Side-chain changes in a minibinder for a YCII-related domain protein

The target is a YCII-related domain protein from Alphaproteobacteria.

Target sequence: MRFVCICRPVEGAGMEQFQPHLEAEVRYGWDNYKNGIFREIYFRQDVLGVVVMVEANSLEAARAAVEGFPLAKAGLVTFETIPVGPFTNWEMLFA

Starting binder: GLSEEERFRLFLINFFVKLARKSDDPEEKEFFTNAAVQPAEGFMRQRGASEEEVEEFADIVRRLS

A model of the two together, with the target as the first chain:
Amino acid sequence: MRFVCICRPVEGAGMEQFQPHLEAEVRYGWDNYKNGIFREIYFRQDVLGVVVMVEANSLEAARAAVEGFPLAKAGLVTFETIPVGPFTNWEMLFA
Amino acid sequence: GLSEEERFRLFLINFFVKLARKSDDPEEKEFFTNAAVQPAEGFMRQRGASEEEVEEFADIVRRLS
């Protein structure tokens, strides 16, 4: 199953609070990208944040995967996890 | 002046470029290179750069990695 996981800093959290965790944060992201759990990781261009595309067997498992990020464990970011599927059947526009 | 978000994007660009340069594994290097390019694109777009300028800066970041 596929999930869109939207990450945002908590109010008041910024660069000073993130810096001590950043090396561990990116290593966690790389390890789970390499093992296929994090299918894609995007840095948001509208606001500070990331989007993680997660492959998991359940909503609970997807949430657990992103809540394992050091910044999430430290209470510095939050995730919203949204189950998604393929967009289908819009090509039915034919005579 | 730069906003706090813009300063953090610049910090992240430099942070990920350094990680990519230290990476011995080609796949890991590409991962961190792409991780640097995304905040670089965001920084340029938020400052009103054209798409051509965004692409040029992204290419510079890739070459630095």

All structures and outcomes here are computed predictions, not measurements.

The starting binder is the first parent. Its Arg9, in the first helix, lies against target Phe43 and Leu48 and hydrogen-bonds to the backbone of Arg44 and Val47. If Arg9Tyr is introduced, does predicted binding go down?

Result: No, it holds about steady, and the parent stays. Tyr9 rests on target Leu48 and bonds to its backbone, apparently an adequate alternative grip on that loop.

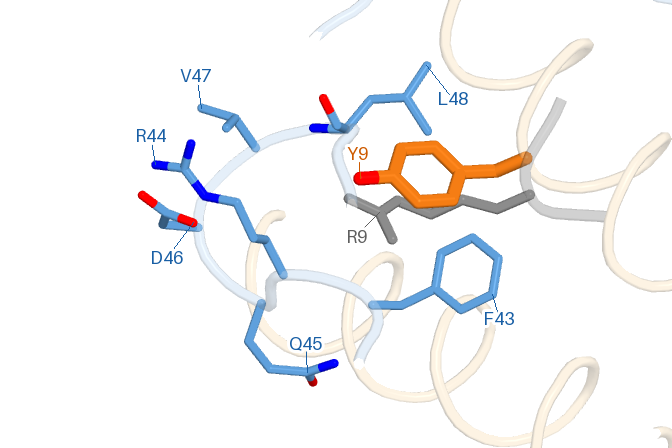
Arg9Tyr beside target Phe43 to Leu48, with the old side chain gray, the new one orange and target residues blue. Dashes in these pictures mark polar contacts in a single prediction; the text goes by what most predictions agree on, which may be fewer bonds.

Binder Glu5 touches target Leu48 and bonds to its backbone. Gln38, in the binder's second helix, contacts target Tyr42 and hydrogen-bonds with Phe43 and Gln45. What does Glu5Arg/Gln38Met do to predicted affinity?

Result: It lowers it sharply. Arg5 bonds to the target's Asp46 backbone instead. Met38 keeps its aromatic neighbours but loses the hydrogen bonds, which may matter, though neither substitution is tested alone.

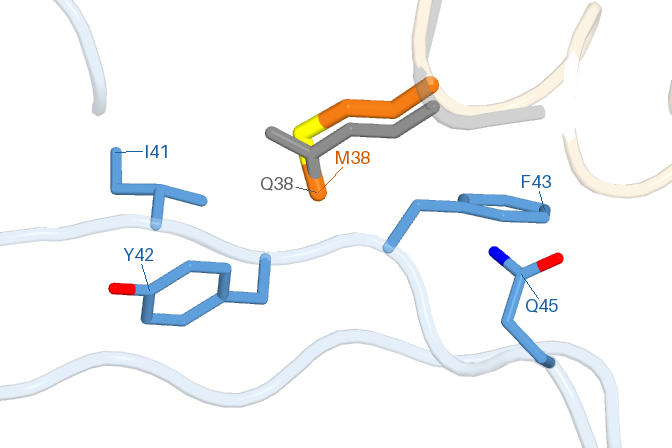
Gln38Met with target Ile41, Tyr42, Phe43 and Gln45.

Binder Leu19 meets target Val26, Gln38 sits along the Tyr42 to Gln45 stretch, and Gly42 grazes Gln45. Characterise the predicted outcome of Leu19Met/Gln38Leu/Gly42Tyr.

Result: Modelled binding is greatly impaired, with no reliable placement of the mutant. Leucine has no side-chain hydrogen bonds to offer, and tyrosine may crowd the space that glycine leaves, but the three effects cannot be separated.

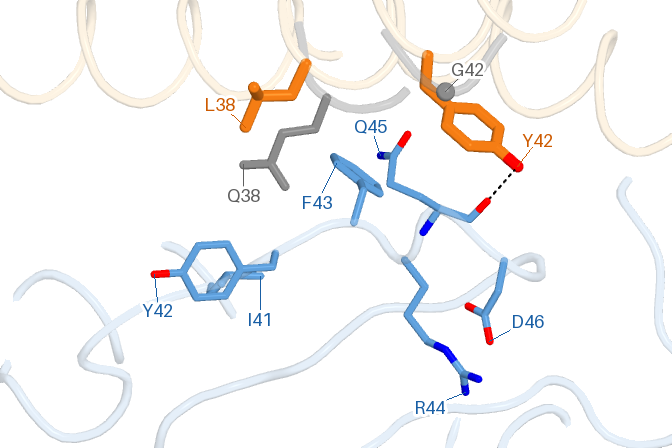
Gln38Leu and Gly42Tyr with target Ile41 to Asp46.

Binder Phe15 covers target Leu22 and Val26, Phe31 meets Trp30, Tyr33 and Ile41, and Phe32 touches Val26. What verdict would you expect for Phe15Lys/Phe31Arg/Phe32Arg?

Result: Very unfavourable; predicted binding plunges and the arrangement of the complex becomes uncertain. Charged side chains are probably too costly to bury against this nonpolar surface.

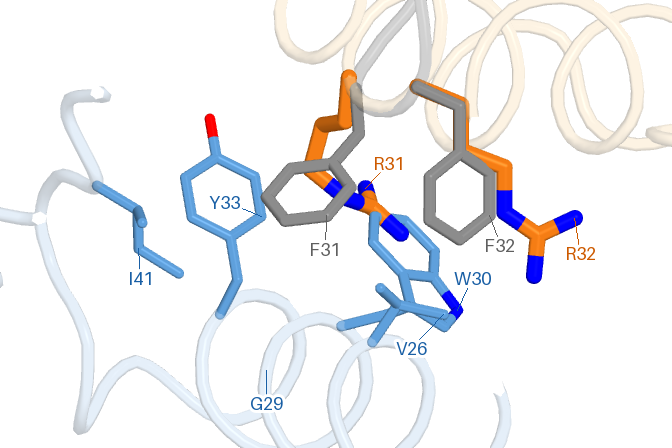
Phe31Arg and Phe32Arg overlaid on the parent's pose, with target Val26, Gly29, Trp30, Tyr33 and Ile41.

Binder Arg9 holds the target's Arg44 to Leu48 loop, and binder Glu41 hydrogen-bonds to Gln45 within it. Assume Arg9His/Glu41Asn is introduced. Is binding predicted to drop?

Result: Yes, steeply. His9 reaches only target Phe43, Asn41 scarcely meets Gln45, and binder Gln38 loses its bond to the Phe43 backbone. A looser hold on the loop is a plausible cause.

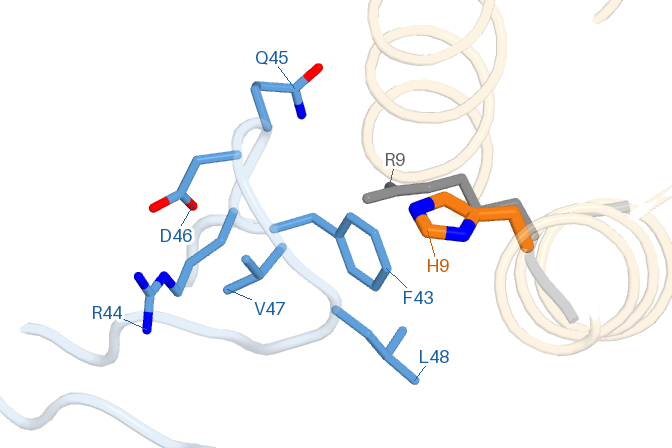
Arg9His with target Phe43 to Leu48.

Binder Phe11 lies against target Met15, Gln19 and Leu22, while Phe16 and Phe32 both touch Val26. With Phe11Ile/Phe16Ser/Phe32His, does predicted binding go down?

Result: Yes, it falls a long way, and no dependable complex emerges. Smaller or more polar side chains presumably cover the target's helical face poorly, although the individual costs are unknown.

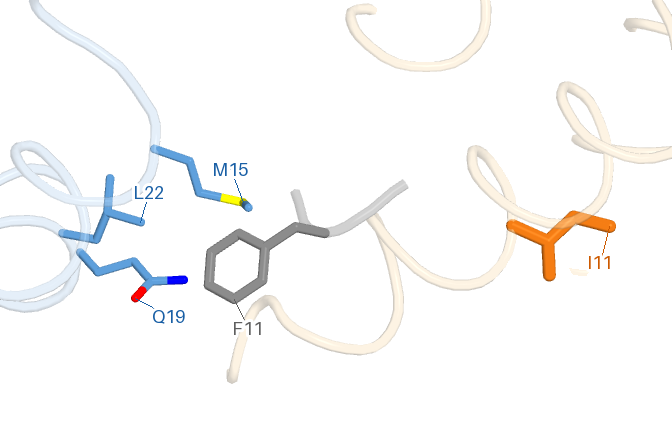
Phe11Ile overlaid on the parent's pose, with target Met15, Gln19 and Leu22.

Arg45, in the binder's second helix, hydrogen-bonds to target Gln45. Say what Arg45Asn does to predicted affinity.

Result: It leaves it essentially unchanged, and the parent is retained. Asn45 makes a bond to the same glutamine, suggesting that a polar group suffices here without arginine's charge or length.

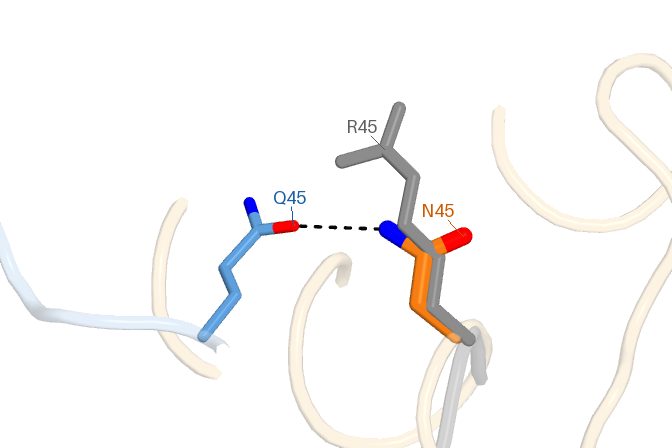
Arg45Asn with target Gln45.

Binder Arg9 spans target Phe43 and Leu48 and bonds to the loop backbone between them. Characterise the predicted outcome of Arg9His alone.

Result: Modelled binding is severely impaired, so this substitution does harm even without Glu41Asn. His9 again touches only target Phe43. Losing all contact with Val47 and Leu48 from this position is the likely problem.

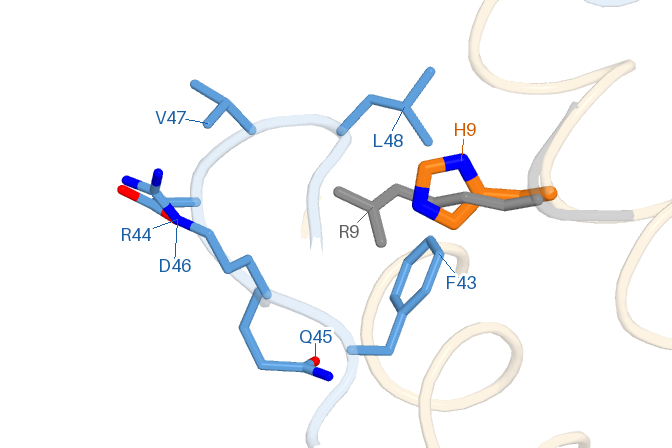
Arg9His on its own, with target Phe43 to Leu48.

The same binder arginine donates hydrogen bonds to the backbone of target Arg44 and Val47. What verdict would you expect for Arg9Asp?

Result: Strongly unfavourable; predicted binding collapses and the binder cannot be placed with confidence. Aspartate is short and cannot donate to backbone carbonyls, and it may also be repelled by target Asp46.

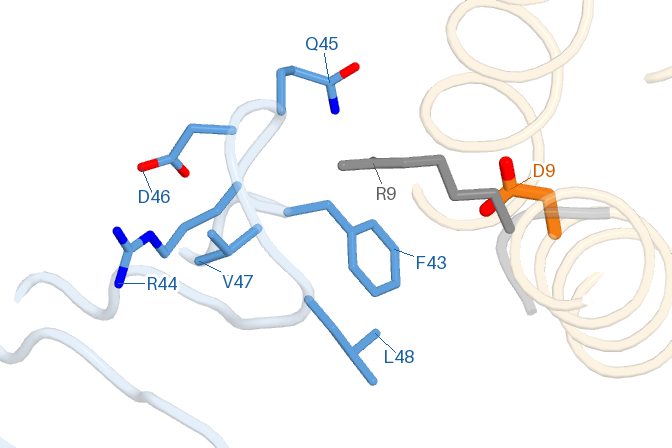
Arg9Asp with target Phe43 to Leu48.

Glu28, in the binder's second helix, rests against target Trp30. Assume Glu28Leu is introduced. Is binding predicted to drop?

Result: Yes, drastically, and no trustworthy pose remains. Leucine might seem a good partner for tryptophan, so that contact does not explain the loss. The site may need glutamate's charge or polarity.

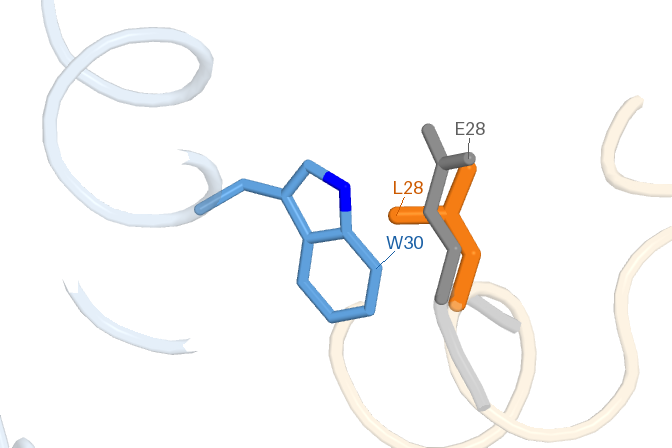
Glu28Leu with target Trp30.

Binder Glu41 hydrogen-bonds to target Gln45, which the neighbouring Gly42 only brushes. With Glu41Gln/Gly42Ala, does predicted binding go down?

Result: No, it goes up, and this mutant becomes the parent. Gln41 hardly touches target Gln45, but Ala42 nestles against Phe43 and Gln45 and bonds to the latter through its backbone. A methyl group may fill a small gap and steady the helix, though the gain belongs to the pair.

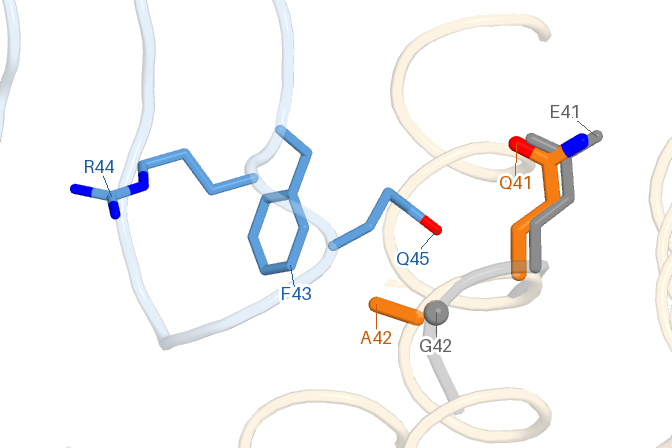
Gly42Ala and Glu41Gln with target Phe43, Arg44 and Gln45.

In this parent, binder Glu5 skims target Leu48, Leu12 contacts Phe43, and Glu28 both touches Trp30 and forms a salt bridge with target Arg27. What does Glu5Gln/Leu12Ile/Glu28Tyr do to predicted affinity?

Result: It lowers it greatly, leaving the binding mode unresolved. Tyrosine cannot form the salt bridge, which fits the earlier leucine result, but the other substitutions may contribute.

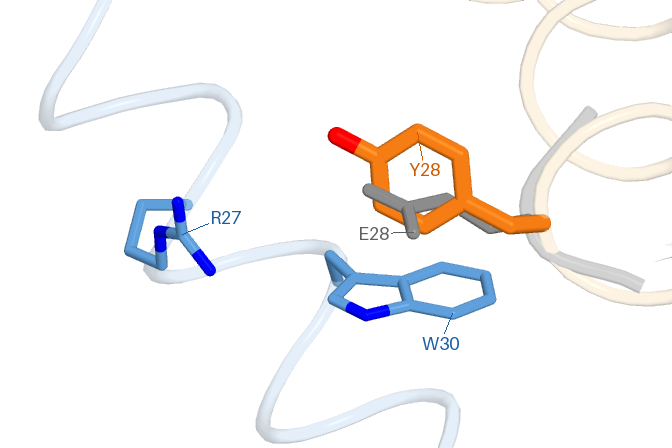
Glu28Tyr with target Arg27 and Trp30.

Binder Glu28 pairs with target Arg27 beside Trp30, and Gln38 hydrogen-bonds with target Phe43 and Gln45. Characterise the predicted outcome of Glu28Ser/Gln38Leu.

Result: Modelled binding is badly impaired, without a credible pose. The mutant removes both an acid and a hydrogen-bonding amide, and either loss could be responsible.

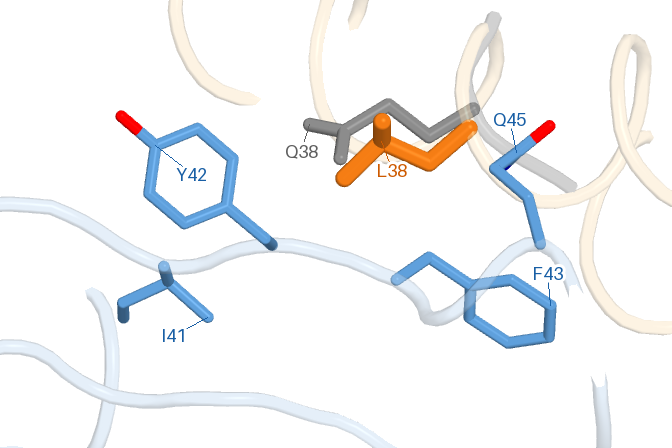
Gln38Leu overlaid on the parent's pose, with target Ile41, Tyr42, Phe43 and Gln45.

Pro39, within the binder's second helix, sits against target Phe43. What verdict would you expect for Pro39Asn?

Result: Favourable; predicted binding goes up, and Asn39 joins Gln41 and Ala42 in the new parent. It still touches target Phe43. Removing proline may relax the helix and let the binder settle differently: its Glu5 and Arg9 regain bonds to the target's loop backbone and Phe8 reaches Leu22, although some contacts with Phe43 and Val26 are lost.

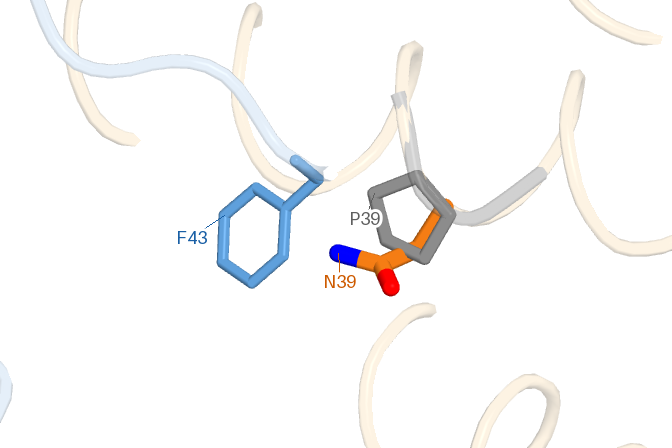
Pro39Asn with target Phe43.

Binder Glu5 now touches target Val47 and Leu48, bonding to the latter's backbone. Phe8 meets Met15, Phe18, Leu22 and Leu48, and Arg9 touches Leu48 and bonds to the backbone of Arg44 and Val47. Assume Glu5Asp/Phe8Met/Arg9Tyr is introduced. Is binding predicted to drop?

Result: No, it is predicted to rise, and all three substitutions enter the parent. Asp5 simply touches target Leu48, Met8 exchanges Leu22 for Gly14, and Tyr9 rests on Leu48 while bonding to the backbone of Val47 and Leu48. Flexible methionine may fit well beside the tyrosine, but no substitution can be credited separately, and Arg9Tyr alone was neutral earlier.

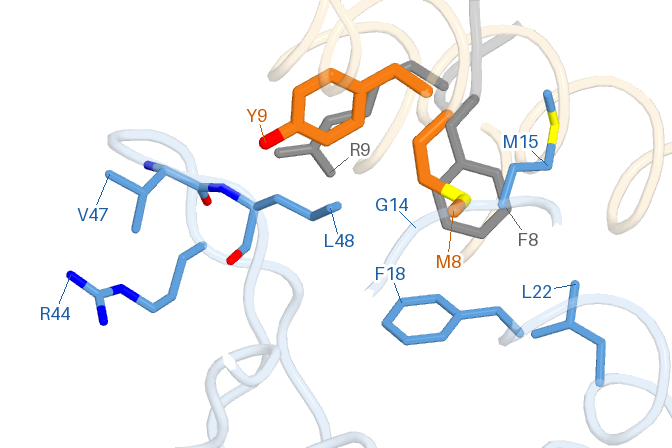
Phe8Met and Arg9Tyr with target Gly14, Met15, Phe18, Leu22, Arg44, Val47 and Leu48.

Binder Tyr9 lies on target Leu48 and bonds to the backbone there and at Val47. With Tyr9His, does predicted binding go down?

Result: No, it stays roughly level, and the parent keeps Tyr9. His9 loses those bonds but remains against target Leu48, while binder Asp5 gains a bond to the Leu48 backbone. Histidine missed Leu48 in the starting binder, which may explain why it is tolerated only in this setting.

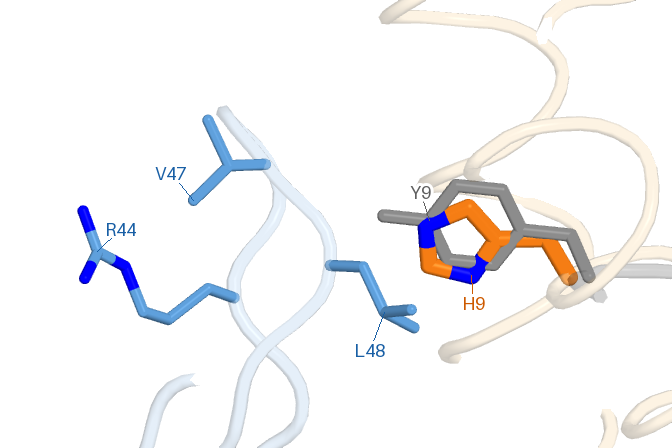
Tyr9His with target Arg44, Val47 and Leu48.

The best design overall carries Glu5Asp/Phe8Met/Arg9Tyr/Pro39Asn/Glu41Gln/Gly42Ala. It is predicted to bind far better than the starting binder, with a confidently modelled interface.

Final binder: GLSEDERMYLFLINFFVKLARKSDDPEEKEFFTNAAVQNAQAFMRQRGASEEEVEEFADIVRRLS

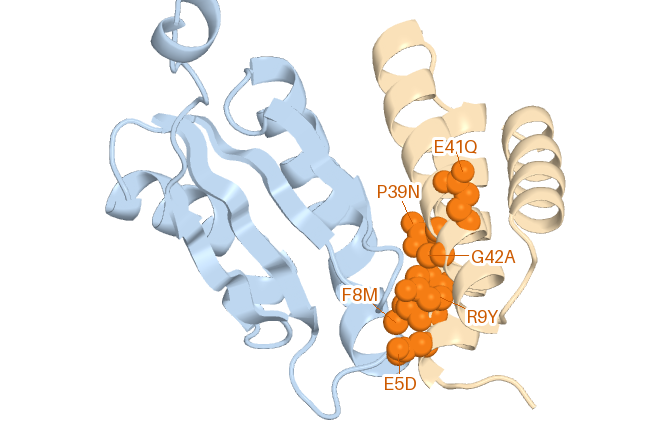
The whole final complex, with the target pale blue, the binder pale orange and side chains that differ from the start as orange spheres.

The predictions favour large nonpolar side chains over the target's helical face from Met15 to Tyr33. Binder Phe11, Phe15, Phe16, Phe31 and Phe32 supply them, alongside Met8 and Leu19, although these positions were changed only in groups. Next to that surface, binder position 28 appears to need its glutamate, near target Arg27 and Trp30.

Along the target's Phe43 to Leu48 stretch, the predictions favour close packing combined with hydrogen bonds. Binder position 9 should reach Val47 or Leu48, as arginine and tyrosine do and histidine does in only one setting. Position 38 fares best as glutamine, 39 as asparagine rather than proline, and 42 as a small alanine, tested together with Gln41. Position 45 accepts either arginine or asparagine.

The predictions disfavour aspartate at binder position 9 and leucine at 28. On the weaker evidence of combined substitutions, they also argue against charged or small polar replacements for these phenylalanines, nonpolar residues at 38 and a bulky ring at 42.